# Side-chain replacements in a minibinder against Priestia Ala-tRNA(Pro) deacylase

Target, the Ala-tRNA(Pro) deacylase from Priestia: MFFISDIYSIAPRKCFTPLQQSTYLALQQLNIPFQRVDTDEAITMDDCMLINKKLNMKMVKTLFLCNRQKSSFYLFITKGDKPFRSKDFSSALNIARVSFAPEELMEEMLGTKIGAATVFSALLDKNNDVQIVFDKDVTSEEWYGCSDGTTTGYMKVQTEQIINDFLPYTNHEVSIIEV

Starting minibinder, 94 residues: SLTDEEIEKIVTNGYGGNMGDIGKFIIKKAKEGEISEYAKDVLYVLNSLYDEEIKAFFRFLFKRLDKEKQKELKEIVKNDKELSKLFEEAKKEQ

Here is the predicted structure of the unmutated complex.
């Protein structure tokens, strides 16, 4: 049976990665409320649906993308159940075609592993090498559901606070696209 | 054309929410010849790829699934017009 903890409004007592620790410290510094759970390793979409039900949320899909030359990087945040079509993404931004960034860059640039991509990686992007792009459908939701940078920790935060408080704190501007 | 190694790396390097772990899981199941019980996960992976990657992933699956399982894969994608089109294109390009 897939384990999900009780809902907590405080940071976990122990963080497993520097990104996870930095995330909760930033939310505390910014006075951004959250609800979170600890879980078993979420592997399937059914696992994700159980987490969504527990927190009464729809977690986003967060994609780490780059151009062919690996000189431009994007963190694209879209609806979890919405198809990603890289052509539509590239057309909406009026840029050359993108693909998924290499696995080794996930840890190096975002401080996380595959499966745990999160907007909170903006904390580590000191040089603004990563452009933050939101699907308009995500910005229209009151609640923002996401990984805390792990595959065993998930949270719900107000969308407005992610966009208007957290991302400016990291010095990242937000692009919003319709796809 | 993307090779099997290249598409496997792309699918397992997936990045949004749980895509990477879902991708690793689906690759494992494909190598075991069994994906039909994981339709939602297969669709999640397919809907996170672009056209050339989708076709390469279908070809990766065709090499590892017997005819019965390939029919089940066709059923998984039948209600998505774009995925069905790419399924048929990938089959013809074999």
């Amino acid at each position: 049976m897939f384990f999900i903890s009780d809902i907590y409004s405080i940071a976990p007592r122990k963080c497993f990665t520097p990104l996870q620790q930095s995330t909760y410290l930033a939310l505390q510094q910014l006075n951004i409320p959250f609800q979170r759970v600890d879980t078993d390793e979420a592997i399937t979409m059914d696992d994700c649906m159980l987490i969504n039900k527990k927190l009464n949320m729809k977690m986003v899909k967060t994609l780490f993308l780059c151009n062919r030359q690996k000189s431009s990087f994007y963190l694209f945040i879209t609806k979890g159940d919405k198809p990603f079509r890289s052509k539509d993404f590239s057309s909406a931004l009026n840029i050359a075609r993108v693909s998924f960034a290499p696995e080794e860059l996930m840890e190096e640039m975002l401080g996380t592993k595959i499966g745990a991509a999160t907007v909170f990686s903006a904390l580590l992007d000191k040089n603004n090498d990563v452009q933050i792009v939101f699907d308009k459908d995500v910005t229209s939701e009151e609640w923002y559901g996401c990984s805390d940078g792990t595959t065993t920790g998930y949270m719900k935060v107000q969308t407005e606070q992610i966009i208007n408080d957290f991302l400016p704190y990291t010095n990242h501007e937000v692009s919003i696209i319709e796809v | 054309s993307l090779t099997d190694e290249e598409i496997e790396k792309i699918v397992t390097n997936g990045y949004g929410g749980n895509m990477g772990d879902i991708g690793k899981f689906i690759i494992k199941k494909a190598k075991e010849g069994e994906i039909s019980e994981y339709a939602k996960d297969v669709l999640y992976v397919l809907n996170s790829l672009y056209d050339e990657e989708i076709k390469a992933f279908f070809r990766f699956l065709f090499k590892r699934l017997d005819k019965e399982k390939q029919k089940e894969l066709k059923e998984i994608v039948k209600n998505d017009k774009e995925l069905s089109k790419l399924f048929e294109e990938a089959k013809k390009e074999q």

The site includes the target's E41–M49 stretch, a strand bearing K61, a patch around F100 and I114, and a basic region around R85 and R97. The binder meets it with its first three helices and adjoining loops.

All structures and binding outcomes here are computed, and none is measured. Each design is made from and compared with the parent, the best sequence so far. Residues belong to the binder unless labelled as the target's.

## Design 1: N18H/L46P

Loop residue N18 lies against target C48 and hydrogen-bonds to target Y154, while L46 in helix 3 grazes target R85. Predicted binding is reduced, and the complex has no reliable pose. Proline may disrupt the helix, though either replacement could be responsible.

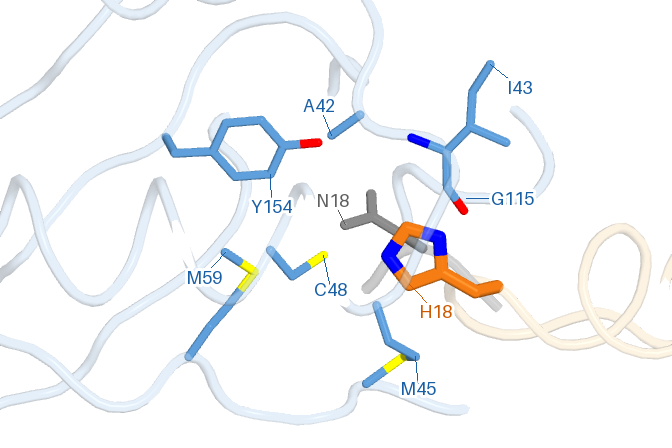
N18H near target C48 and Y154, with the old side chain gray, the new one orange and target residues blue. Only one of the repeated predictions is pictured each time, with dashes for its possible hydrogen bonds; only those that persist from model to model count as bonds in the text.

## Design 2: N18F

This replacement puts an aromatic ring where N18 meets target C48 and Y154. Predicted binding is essentially unchanged, so the parent stays. F18 rests on target M59 and K61, and that packing may offset the lost hydrogen bond.

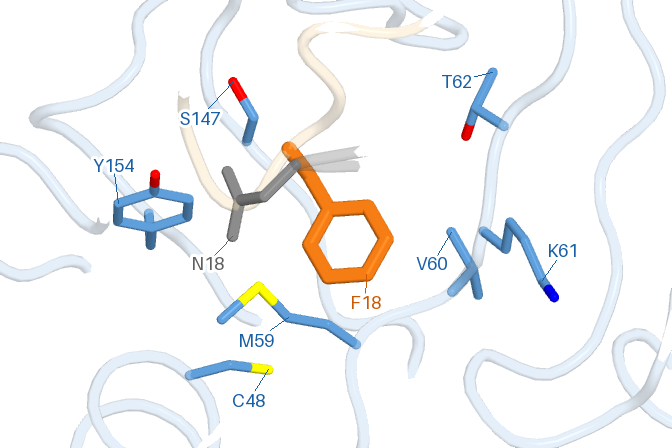
N18F among target C48, M59, K61 and Y154.

## Design 3: Y15E/D41L

Y15 in helix 1 contacts target F100, M106 and I114. D41 in helix 3 sits against target T44 and M45, hydrogen-bonding to the latter's backbone. The pair is disfavored by the calculation and yields no dependable pose. Charge on a hydrophobic patch and the removal of a hydrogen-bond acceptor are both plausible costs.

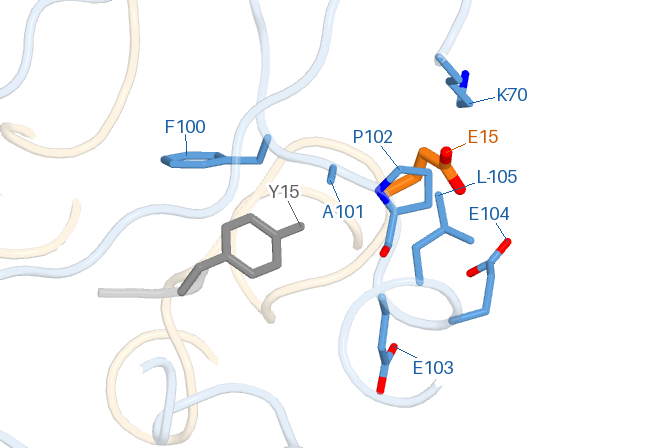
Y15E laid onto the parent's pose, near target F100 and E103.

## Design 4: D21L

Loop residue D21 sits close to another negative charge, target E41. Predicted binding is improved, and this design becomes the parent. L21 packs against target E41 and T151, probably exchanging repulsion for useful contact.

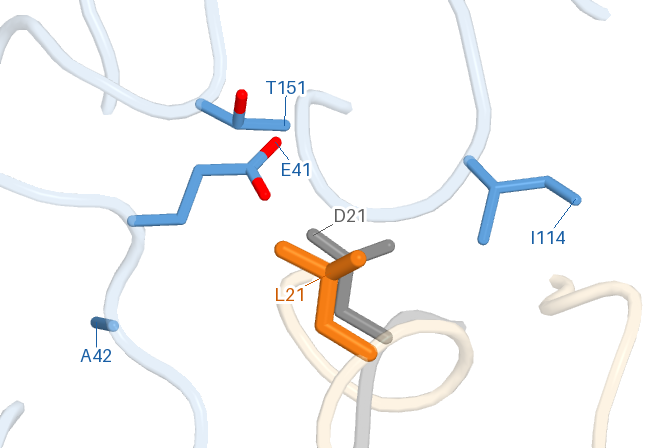
D21L beside target E41 and T151.

## Design 5: F25N/K40I

F25 in helix 2 covers target I43 and T44, while K40 in helix 3 touches target M45 and forms a salt bridge with target D46. The result is a predicted loss. N25 only brushes its neighbors, and I40 keeps the methionine contact without the bridge. Contacts also shift elsewhere, so the missing charge pair is only one candidate cause.

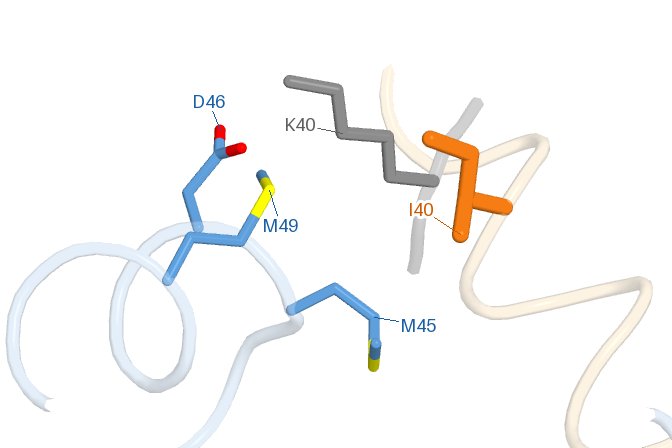
K40I near target M45, D46 and M49.

## Design 6: M19R

Loop residue M19 has no consistent target contact in this parent. Arginine here is disfavored by the calculation. It finds no stable partner either, while N18 leaves target C48 and bonds to the backbone of target A42. These contacts do not clearly explain the result.

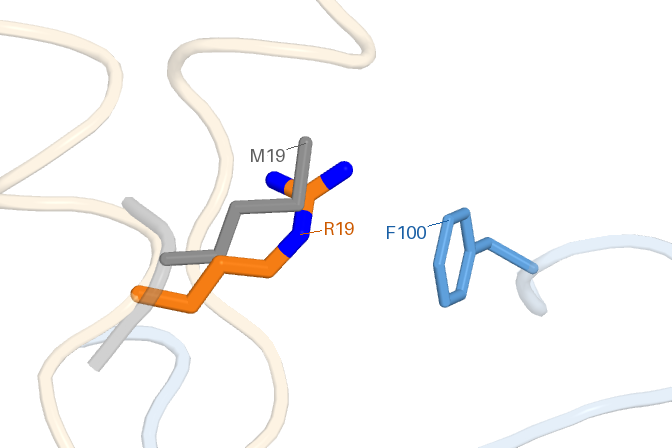
M19R shown with target F100.

## Design 7: Y15L/F25N

Y15 now leans on target F100, and F25 on target I43 and T44. Replacing both rings brings a large predicted gain, and both replacements carry forward. L15 retains target F100, N25 retains target I43, and N18 loses its contact with target C48. Smaller side chains may let the binder seat better, but neither can take sole credit. F25N also appears in design 5, so its company evidently matters.

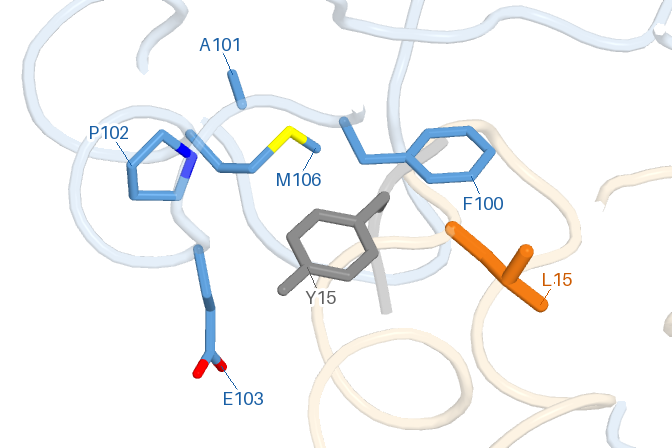
Y15L near target F100 and M106.

## Design 8: D41Y

D41 still contacts target T44 and M45 and accepts a backbone hydrogen bond from the methionine. With tyrosine, predicted binding is sharply reduced, and no convincing pose emerges. As with leucine in design 3, a bulkier residue probably cannot reproduce aspartate's close polar fit.

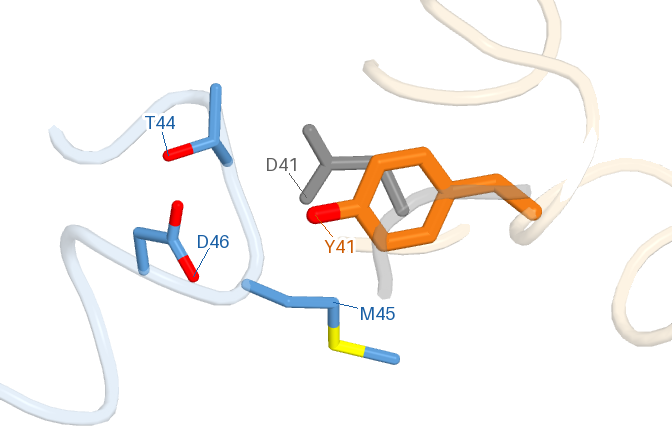
D41Y beside target T44, M45 and D46.

## Design 9: N25D/E82W

N25 touches target I43, and E82 in helix 6 makes a salt bridge with target R85. A large predicted loss follows. D25 keeps its contact, while W82 hardly reaches the arginine. A charge against isoleucine or a poorly accommodated tryptophan could be the cause.

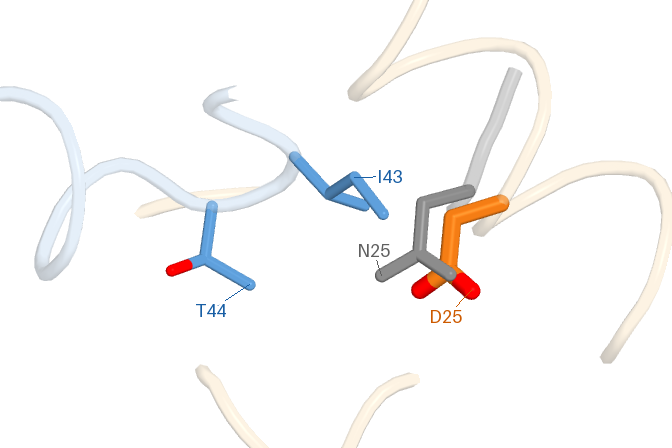
N25D next to target I43 and T44.

## Design 10: Y50D/E82A

Loop residue Y50 rests on target S86, and E82 pairs with target R85. This design is favored by the calculation and becomes the parent.

D50 packs against target R85 and S86 and forms a salt bridge with target R97. It also hydrogen-bonds to the side chain of target S86 and the backbone of target S86 and K87. A82 makes no lasting contact, but L46 and N47 gain hydrogen bonds to target R85. Aspartate suits the exposed amides at the start of a helix, a likely benefit, although E82A may also help by freeing the arginine.

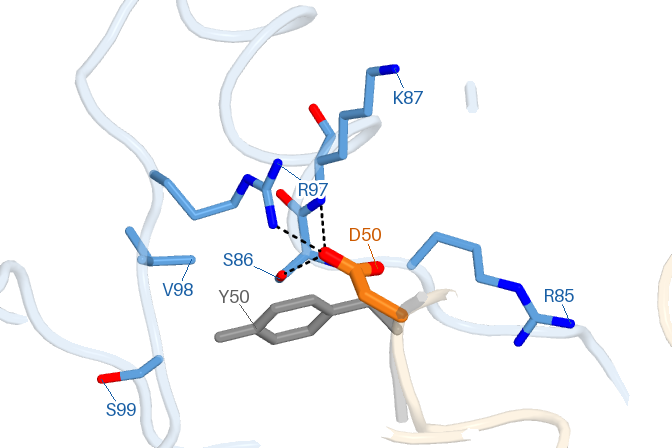
Y50D among target R85, S86, K87 and R97.

## Design 11: K40R/D50A

K40 contacts target M45, M49 and D46, while D50 holds its polar network around target S86 and R97. Predicted binding is reduced. R40 keeps the salt bridge but loses target M49, and A50 makes only glancing contacts. N18 and M19 also lose contacts. Removing the carboxylate is the likelier cost, though it is not tested alone.

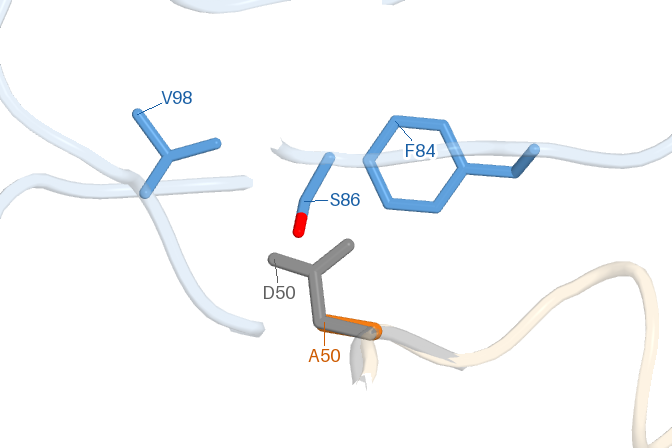
D50A near target F84, S86 and V98, with the parent laid onto the new pose.

## Design 12: L15I/Y38R

L15 sits on target F100, and loop residue Y38 skims target T44. The calculation disfavors this pair. R38 adds a salt bridge to target D46, but I15 scarcely meets the phenylalanine, and hydrogen bonds from L46 to target R85 and from D50 to target K87 disappear. The added charge pair apparently cannot compensate.

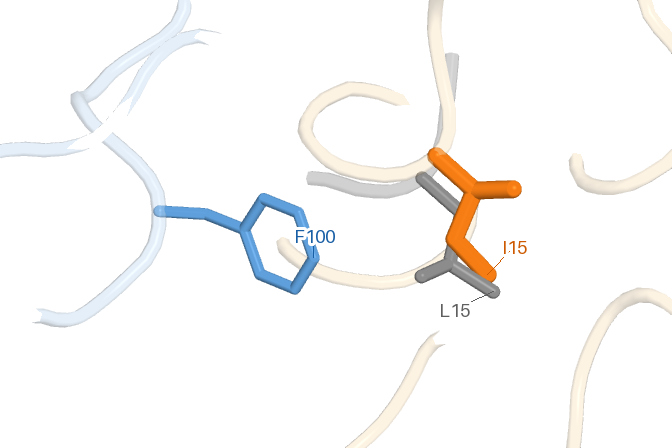
L15I beside target F100.

## Design 13: L21F

In this parent, L21 touches target I114 and shares a backbone hydrogen bond with target A42. Phenylalanine gives a predicted loss. The ring reaches target E41, I43, I114 and T151, but the backbone bond is gone, suggesting that extra bulk displaces the loop.

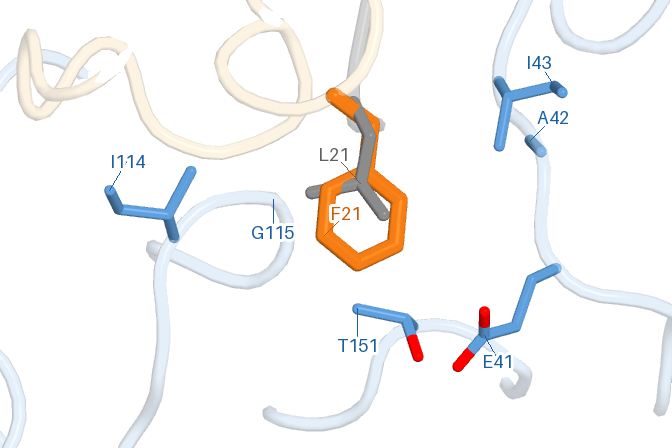
L21F among target E41, A42, I43, I114 and T151.

## Design 14: N18F/D50E

N18 now packs against target K61 and T62 and hydrogen-bonds to target V60 and T62. D50 engages target R85–K87 and R97. Predicted binding is greatly reduced.

F18 lies against target C48, M59 and Y154 without those hydrogen bonds. E50 keeps its bonds to target S86 and R97 but loses the packing and the bond to target K87. N18F, neutral in design 2, may cost more now that asparagine is bonded to the strand, or glutamate may be too long.

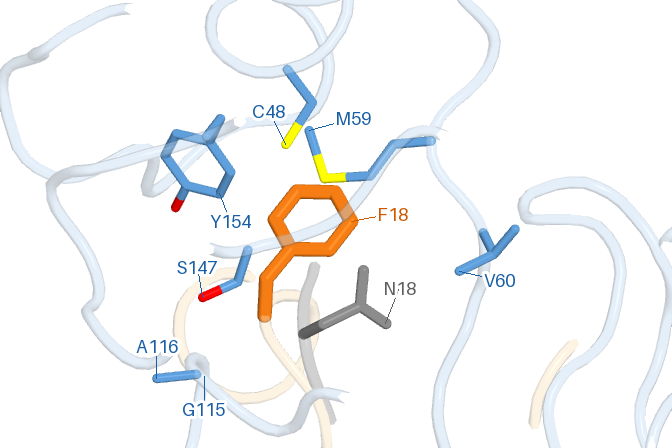
N18F near target C48, M59, V60 and Y154.

## Design 15: G20N/D41N

Loop residue G20 lightly touches target A42, G115 and Y154, while D41 holds target T44 and M45. The pair is strongly disfavored by the calculation. N41 preserves aspartate's contacts and N20 reaches target I114, but L15, G17 and N18 lose interactions with target F100, A116 and V60, respectively. The loop may need glycine's small size and backbone freedom, though the lost charge at 41 could also matter.

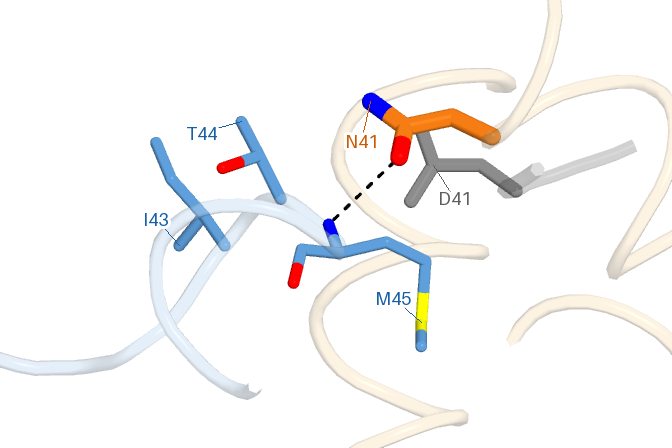
D41N beside target I43, T44 and M45.

## Design 16: M19N/L46D

M19 now nestles among target M45, C48, M59, K61 and G80, and the backbone of L46 bonds to target R85. The predicted loss is large. Both new residues make only faint contact, L15 leaves target F100, and G17 loses its bond to target A116. A short polar residue probably fills methionine's largely hydrophobic pocket poorly, but L46D may contribute too.

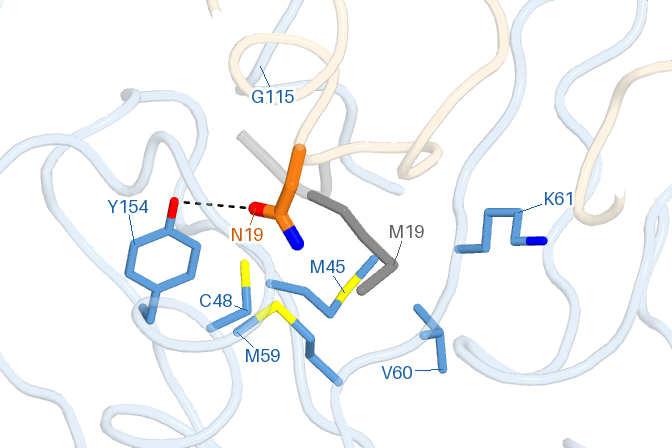
M19N among target M45, C48, M59 and K61.

## What the target wants from a binder

Design 10, carrying Y15L/D21L/F25N/Y50D/E82A, is best overall, with a confidently modelled interface and a large predicted gain over the start.

Its sequence: SLTDEEIEKIVTNGLGGNMGLIGKNIIKKAKEGEISEYAKDVLYVLNSLDDEEIKAFFRFLFKRLDKEKQKELKEIVKNDKALSKLFEEAKKEQ

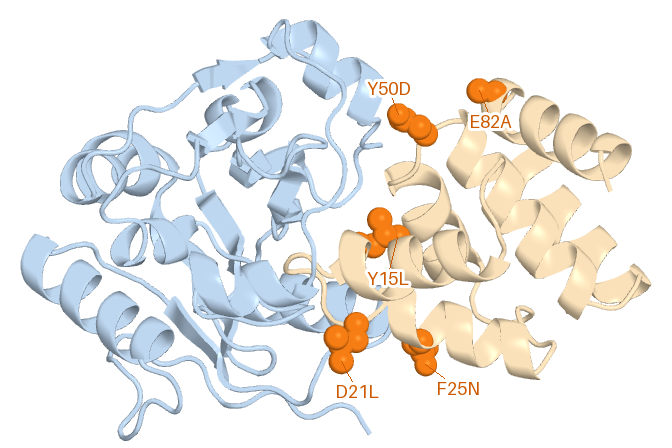
The final complex, with the target pale blue, the binder pale orange and side chains that differ from the start as orange spheres.

The predictions favor a closely fitted loop at 17–21. G17 bonds to the backbone of target G115–A117, N18 bonds to target V60 and T62, and M19 fills the pocket by target M45 and M59. Position 20 stays glycine, and leucine at 21 does better than aspartate or phenylalanine.

Around that loop, they favor leucine at 15 against target F100, neutral asparagine at 25 beside target I43, and lysine at 40 opposite target D46. Aspartates at 41 and 50 accept hydrogen bonds from the target backbone, the latter also pairing with target R97. I22, Y44 and N47 support the interface but are not varied.

Single replacements argue against arginine at 19, acid or aromatic bulk at 21, and tyrosine at 41. The other preferences rest on paired replacements and are less certain. Added packing or an extra salt bridge does not improve predicted binding in designs that give up backbone hydrogen bonds.